# Substitutions in a minibinder against a bacterial mRNA interferase

The target is a bacterial mRNA interferase.

Target sequence: MKEQFDIWLVNLNPARGTEPGKIRPSVIIQTNLLNQVGHPSTLICPITSQISEDENILRVKVDQKETGLDQDSEILVDQIRALDNRRFLEKLGKISKEKALELQEKLKALMDF

Starting binder sequence: SERRERAERIFLELLDIFLEKAKNAETEEEFEEAGDIELIRIFEHKKKMKEEFPDFDDKKYRKKIFKADAESQKLYKELLKRR

Folding the sequences together gives this model.
Amino acid sequence: MKEQFDIWLVNLNPARGTEPGKIRPSVIIQTNLLNQVGHPSTLICPITSQISEDENILRVKVDQKETGLDQDSEILVDQIRALDNRRFLEKLGKISKEKALELQEKLKALMDF
Amino acid sequence: SERRERAERIFLELLDIFLEKAKNAETEEEFEEAGDIELIRIFEHKKKMKEEFPDFDDKKYRKKIFKADAESQKLYKELLKRR
């Protein structure tokens, strides 16, 4: 079962405009209240291996050990998407509590909460 | 083993089915349906192989899927040019 702050490989194809495509990792940001009742879509933020050089309030760094990925990566905080549950392909891991707190703070800042 | 070789051949056939459906898609909806249906099948088969074969090299098969994904993106761009 998918849980908040899990990392999954998801199908984001096709790429449209500035939205990333590909099969890529993403972190689940959706509340478990919805995940537990089988809500048909799940809110995520994609993860990229293209590491930014500057400090960026729209990025959360995650390392290879946290994610089960082949390289260090960053969560794209502003690229929030709702994905049909059919697009979730394989669970890779879960982000740490420290990174989950950072992600939550940046999501709040993004939305002026 | 013959079972392992057969399972690998089935995996490669599933990748071929995915790419063939992506290639033959005439609309963006058909392209998306190919991915929605066939990628689930591919990952379910990989999971079964991982469960059955103790020395299963998960990274090897994930790379094969990523190569097929990259090819499907080229096919999508070709679809858009036909439109």

Every structure and every effect on binding described here comes from computation, not from measurement.

## Lys47Gln

What happens when Lys47, in the binder's second helix, becomes glutamine? The mutant scores about level with its parent, the best design so far, which is kept. Neither side chain makes a lasting contact with the target, which probably explains why the charge matters little. Elsewhere, binder Ile40 comes to rest against target Arg86, to no evident benefit.

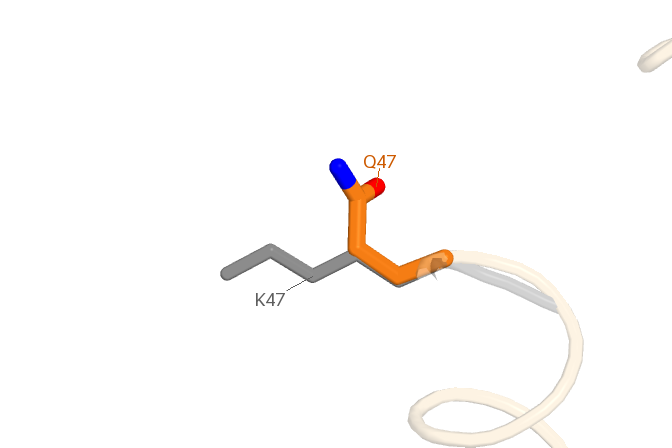
Lys47Gln, with the old side chain in gray and the new one in orange; target residues, blue in close-ups, are too distant to be drawn here. The close-ups each come from a single predicted structure, whose polar contacts are dashed; the discussion ignores those that don't recur across predictions.

## Phe43Leu

How does leucine compare with phenylalanine at position 43 of helix 2? Phe43Leu is predicted to be severely damaging, and the parent stays. The phenylalanine ring lies across target Leu9, Leu89 and Glu90, whereas leucine fails to reach Leu9. Binder Arg62 also leaves Leu9, and binder Glu32 loses its salt bridge to target Arg16. Leucine is hydrophobic too, but seems too small to cover this patch of the target's strands.

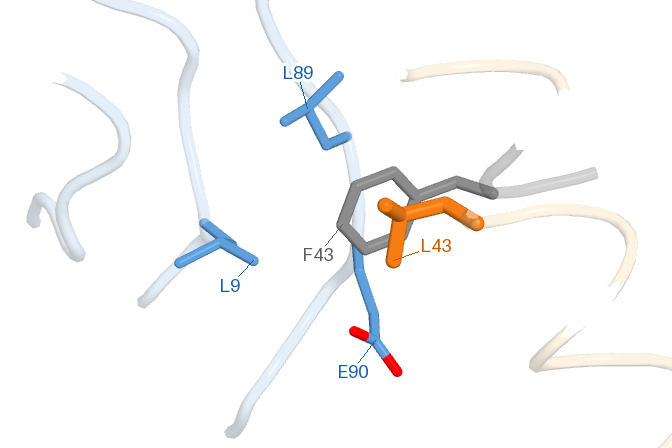
Phe43Leu beside target Leu9, Leu89 and Glu90.

## Glu28Pro

What does proline do in place of Glu28? The substitution is predicted to be tolerated, with no clear gain, and is not carried forward. Binder positions 28 and 32 both lose salt bridges to target Arg16, and binder Asp69 loses a hydrogen bond to target Asn13. New contacts may compensate, among them a hydrogen bond from binder Asp36 to target Asn11. Position 28 also lies near the start of helix 2, where proline is generally easiest to accommodate.

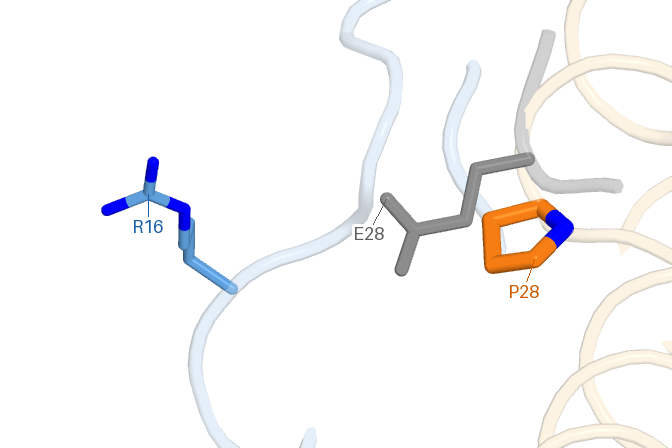
Glu28Pro with target Arg16.

## Phe31Trp

How does the design fare with a larger ring at position 31 of helix 2? Phe31Trp scores above the parent and replaces it. Phenylalanine touches only Pro14 of the target, while tryptophan covers both Pro14 and its neighbor Asn13. The broader indole probably fits this loop more fully. Binder Ile40 also meets target Arg86, and the gain comes even though binder Asp69 and Gln73 draw away from target Lys22.

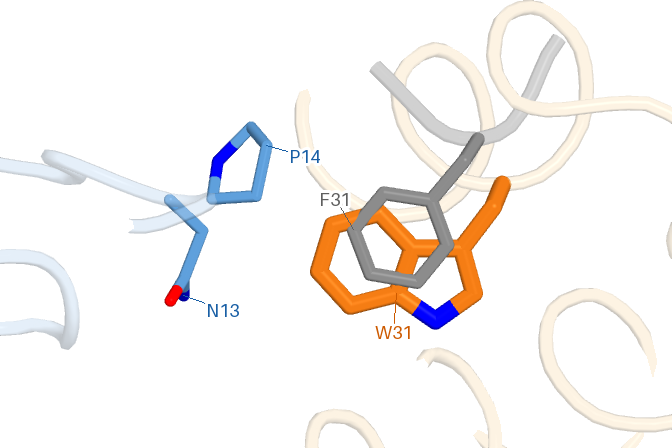
Phe31Trp next to target Asn13 and Pro14.

## Lys46Phe

What follows from exchanging Lys46 in helix 2 for phenylalanine? The change is computed to be unfavorable and is dropped. Lysine forms a salt bridge with target Glu90, which the uncharged ring only grazes. Binder Lys50 pairs with Glu90 instead, and binder Asp58 no longer sits near that like charge, but these adjustments apparently do not replace the original pairing.

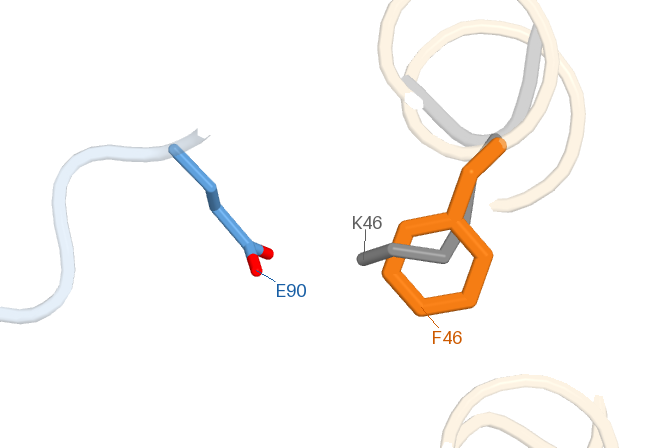
Lys46Phe with target Glu90.

## Glu8Lys/Leu12Phe/Ile40Pro

What is the joint effect of Glu8Lys and Leu12Phe in helix 1 and Ile40Pro in helix 2? This mutant is superior by the score, and all three substitutions pass into the parent. Positions 8 and 12 have no persistent target contact before or after. At position 40, isoleucine leans on target Arg86, while proline sits against target Leu89. That nonpolar pairing may help, although proline usually strains a helix. No substitution is tested alone, so none can take the credit.

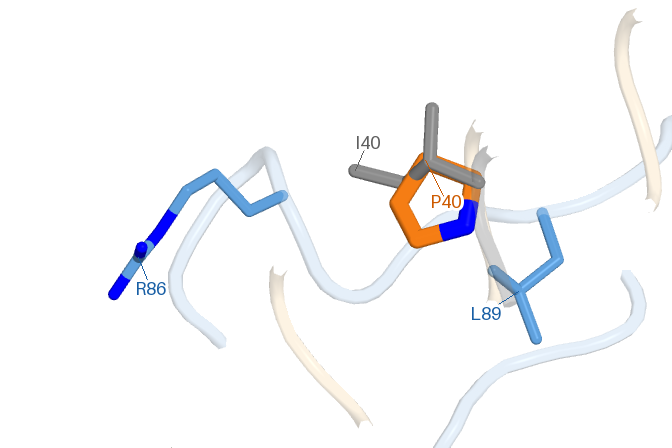
Ile40Pro with target Arg86 and Leu89.

## Glu33Val

Does it matter if Glu33 in helix 2 becomes valine? The score hardly moves, so the parent is retained. In this parent Glu33 makes a salt bridge with target Arg86. Valine makes no stable contact, and binder Asp36 loses its hold on Arg86 as well. Pairing with this particular arginine therefore looks dispensable.

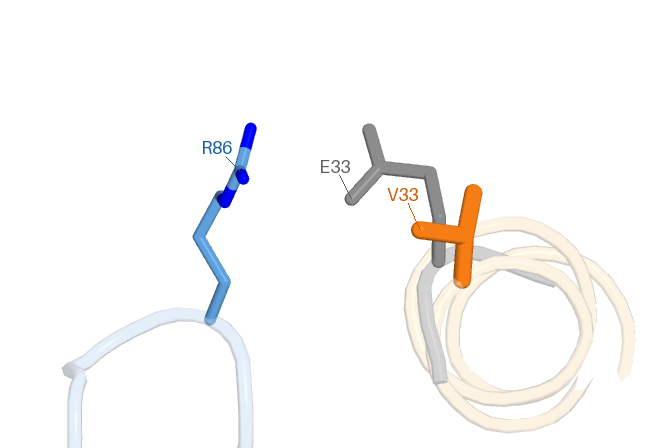
Glu33Val with target Arg86.

## Glu33Tyr/Phe43Tyr

How do tyrosines at positions 33 and 43 of helix 2 perform? Glu33Tyr/Phe43Tyr scores below the parent and is set aside. Binder residues 33 and 36 lose their links to target Arg86, while Tyr43 keeps the ring's contacts with target Leu9, Leu89 and Glu90. Glu33Val sheds the same Arg86 links without penalty, so suspicion falls on the hydroxyl of Tyr43, which may sit poorly beside the leucines. The contacts alone do not settle this.

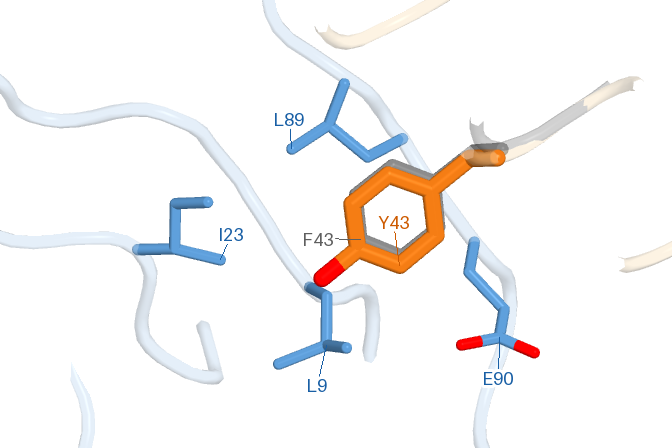
Phe43Tyr among target Leu9, Ile23, Leu89 and Glu90.

## Asp36Ser

What if serine takes the place of Asp36 in helix 2? The mutant is inferior by the score and is not kept. Aspartate lies against target Arg86 and forms salt bridges with both Arg86 and Arg87, whereas neutral serine merely brushes target Asn11. Since the Arg86 contacts can go at little cost, the likely cause is losing Arg87, or losing both arginines together.

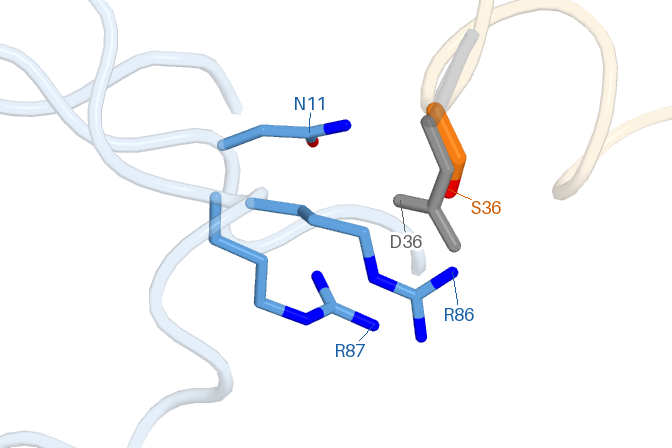
Asp36Ser with target Asn11, Arg86 and Arg87.

## Leu39Phe

What comes of an aromatic ring at position 39 of helix 2? Leu39Phe is computed to be roughly neutral, and leucine stays. Leucine touches target Asn11, Ile23 and Leu89; phenylalanine keeps the hydrophobic partners and gives up Asn11. Binder Asp36 again parts from target Arg86. The site seems to accept either nonpolar side chain without rewarding extra bulk.

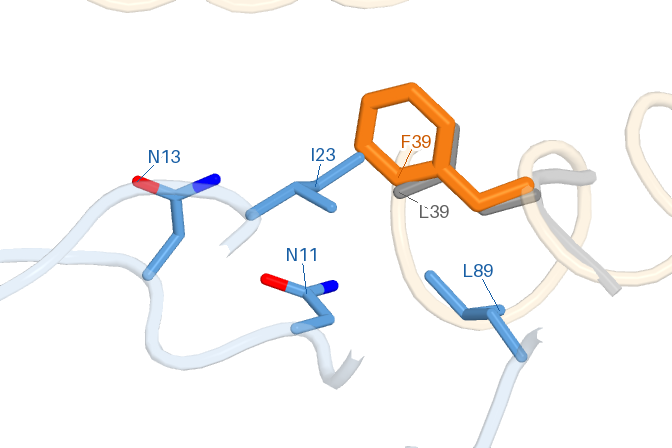
Leu39Phe among target Asn11, Asn13, Ile23 and Leu89.

## Gln73Asn/Arg83Gln

How does the binder respond to Gln73Asn in helix 3 together with Arg83Gln at its C-terminus? The pair is predicted to be advantageous, and this mutant becomes the parent. Gln73 rests against target Lys22 in the outgoing parent, while the shorter asparagine hydrogen-bonds to target Asn13. Residue 83 has no steady partner on the target in either form, and binder Asp36 loses its packing against target Arg86. The new hydrogen bond is a plausible source of the gain, but the two substitutions are not separated.

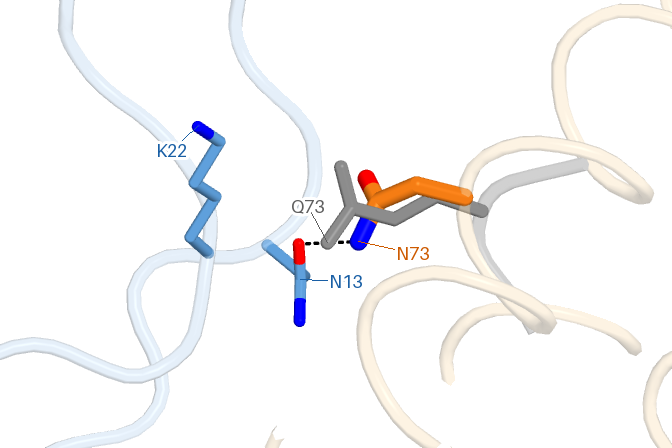
Gln73Asn with target Asn13 and Lys22.

## Glu32Val/Lys46Tyr/Tyr76Pro

What do Glu32Val and Lys46Tyr in helix 2 do alongside Tyr76Pro in helix 3? The mutant scores far below the parent and is discarded. Val32 gives up glutamate's contact with target Pro14 and its salt bridge to Arg16, and only skims target Arg87. Tyr46 loses the salt bridge to target Glu90, though binder Lys50 steps in. Pro76 loses tyrosine's contact with Pro14 and may also distort its helix. Any of these changes could contribute.

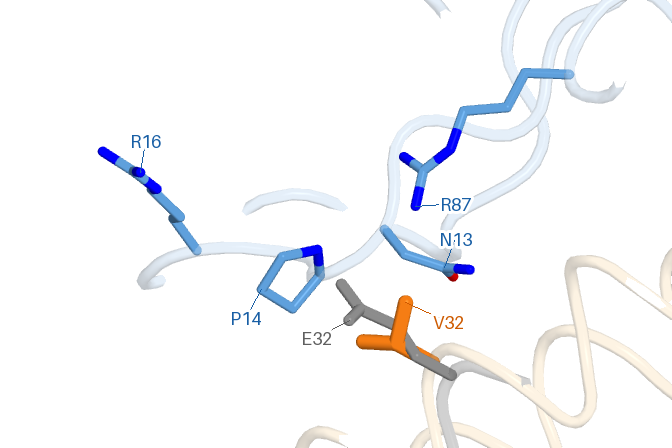
Glu32Val with target Asn13, Pro14, Arg16 and Arg87.

## Lys46Phe in the current parent

How does Lys46Phe behave now that the parent has changed? It is again inferior by the score, and lysine is retained. As before, the salt bridge to target Glu90 gives way to a glancing touch, and binder Lys50 takes up the pairing. The same result in two backgrounds strengthens the inference that position 46 is a good place for a positive charge.

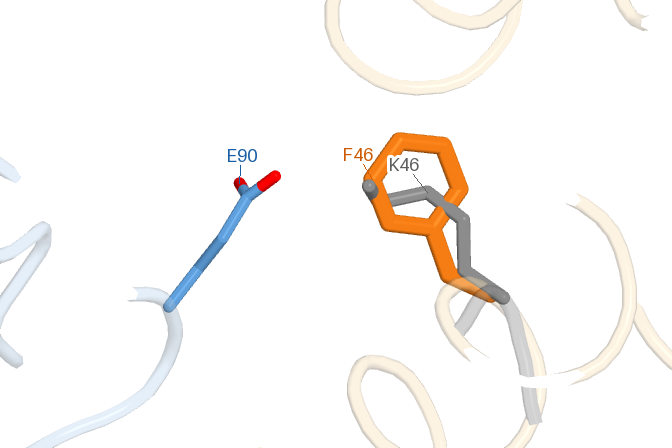
Lys46Phe beside target Glu90.

## Asp69Arg

What does reversing the charge at position 69 of helix 3 do? Asp69Arg is computed to be strongly unfavorable, so the parent stands. Aspartate nestles against target Lys22 and Ile23 and hydrogen-bonds to Asn13 and the Ile23 backbone. Arginine still touches Ile23, but bonds instead to target Asn11 and the Leu12 backbone. Binder Asn73 also loses target Asn13, and binder Glu32 leaves target Pro14. Despite several new contacts, a long cation near Lys22 seems to upset a polar network suited to a short acid.

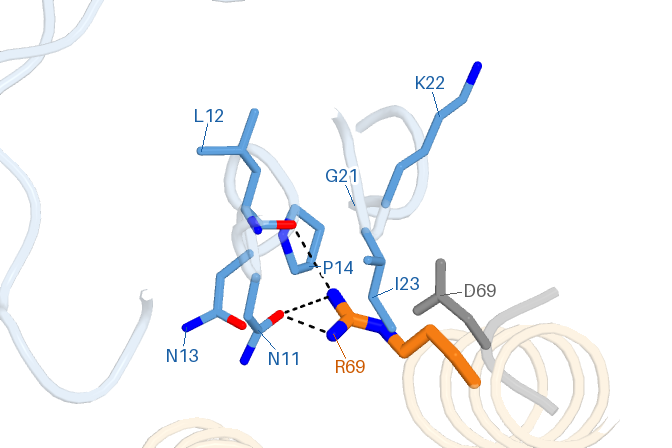
Asp69Arg with target Asn11, Leu12, Asn13, Pro14, Gly21, Lys22 and Ile23.

## Trp31Leu

How does leucine compare with tryptophan at position 31 of helix 2? Trp31Leu is far inferior by the score and is rejected. Tryptophan's contacts with target Asn13 and Pro14 vanish, and leucine finds no stable replacement. The hydrogen bonds from binder Asp69 and Asn73 to Asn13 go too, as does the salt bridge from binder Glu32 to target Arg16. Taken with Phe31Trp, this suggests that a large ring both covers the loop and supports the polar contacts around it.

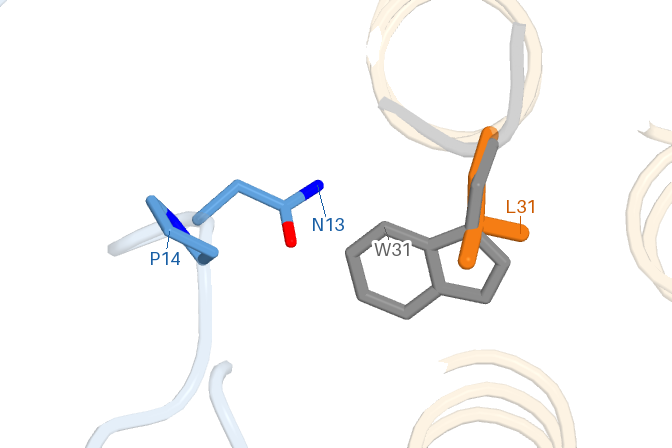
Trp31Leu next to target Asn13 and Pro14.

## Tyr76Ile

What is the effect of isoleucine in place of Tyr76 in helix 3? The substitution is predicted to be damaging, and tyrosine stays. The tyrosine lies against target Pro14, a contact the shorter, branched isoleucine does not maintain. The salt bridge from binder Glu32 to target Arg16 is also lost. Aromatic rings often stack well on proline, which may be what this position supplies.

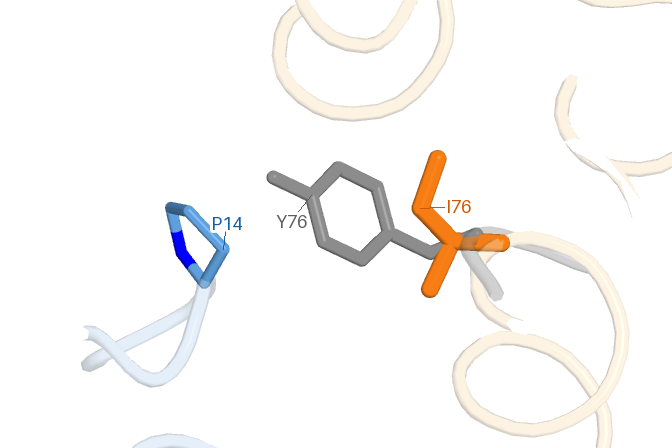
Tyr76Ile with target Pro14.

## Lys46Asp/Phe66Tyr/Asp69Glu

What results from combining Lys46Asp in helix 2 with Phe66Tyr and Asp69Glu in helix 3? The mutant scores below the parent and is not adopted. Asp46 cannot form lysine's salt bridge with target Glu90, and binder Phe43 loses touch with that residue too. Tyr66 keeps target Ile23 but loses target Leu9, which binder Arg62 also leaves. Glu69 preserves all of aspartate's contacts, so positions 46 and 66 are the likelier causes, though neither is isolated.

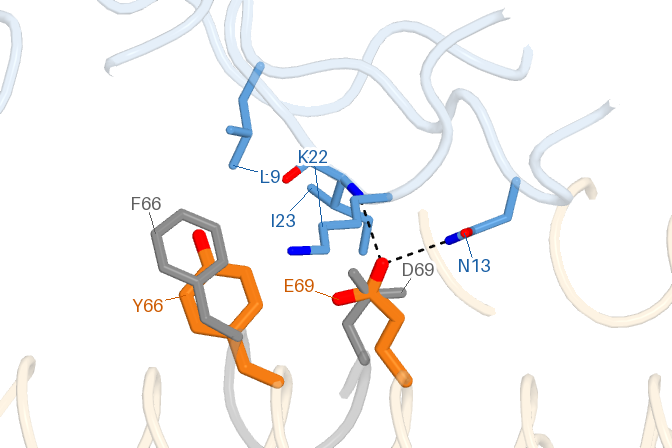
Asp69Glu and Phe66Tyr with target Leu9, Asn13, Lys22 and Ile23.

## Glu32Asp/Asp69Gln/Asn73Ala

How does Glu32Asp in helix 2 fare with Asp69Gln and Asn73Ala in helix 3? The combination is computed to be highly unfavorable, leaving the parent in place. Asp32 still touches target Pro14 but pairs with Arg87 instead of Arg16. Gln69 trades the hydrogen bonds to target Asn13 and the Ile23 backbone for one to the Gly21 backbone. Ala73 cannot bond to Asn13 and meets target Pro20, while binder Trp31 shifts from Pro14 to Pro20. The binder appears to sit differently on the target's loops, and no single substitution can be blamed.

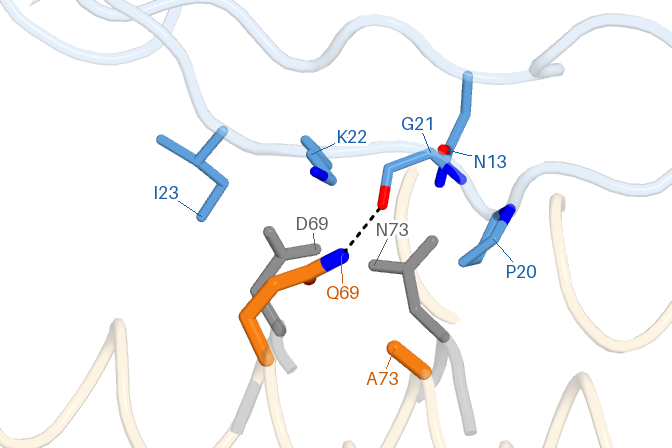
Asp69Gln and Asn73Ala with target Asn13, Pro20, Gly21, Lys22 and Ile23.

## Glu8Lys/Leu12Phe/Phe31Trp/Ile40Pro/Gln73Asn/Arg83Gln

The best design overall carries these six substitutions. It scores far above the starting binder, and its interface is predicted with confidence.

Final binder sequence: SERRERAKRIFFELLDIFLEKAKNAETEEEWEEAGDIELPRIFEHKKKMKEEFPDFDDKKYRKKIFKADAESNKLYKELLKRQ

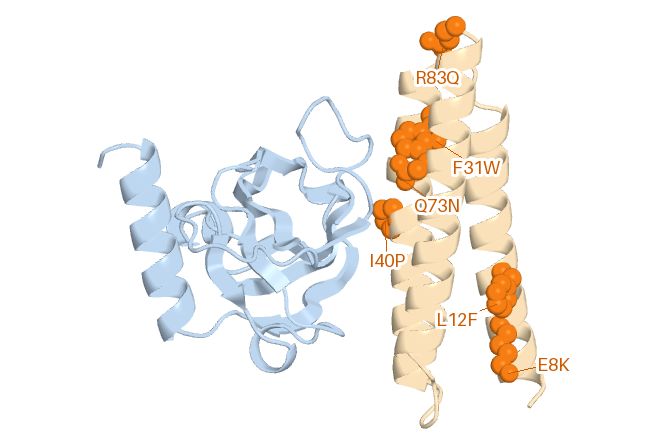
The whole final complex, with the target in pale blue, the binder in pale orange and the side chains that differ from the start as orange spheres.

## What this target wants from a binder

Around the target's Asn13 and Pro14, the predictions favor large aromatic side chains, with tryptophan at binder position 31 and tyrosine at 76. Beside them they favor an acid at 69, bonding to target Asn13 and the Ile23 backbone. Binder Asn73 and Glu32 also engage this region, though their value is seen only in combined mutants.

On the target's strands, the favored design covers Leu9, Ile23 and Leu89 with nonpolar side chains: phenylalanine at 43 and 66, leucine or phenylalanine at 39, and a proline at 40 whose own contribution is untested. Complementary charges flank this patch. Binder Asp36 faces target Arg86 and Arg87, binder Lys46 and Arg62 pair with target Glu90, and binder Lys59 pairs with target Asp70. Of these, Asp36 and Lys46 have the support of single substitutions.

The predictions disfavor replacing the rings at 31, 43 or 76 with smaller aliphatic groups, removing the charge at 36 or 46, and placing arginine at 69. Tyrosine at 43 or 66 is suspect on weaker evidence, while positions 28, 33 and 47 appear to leave room for variation.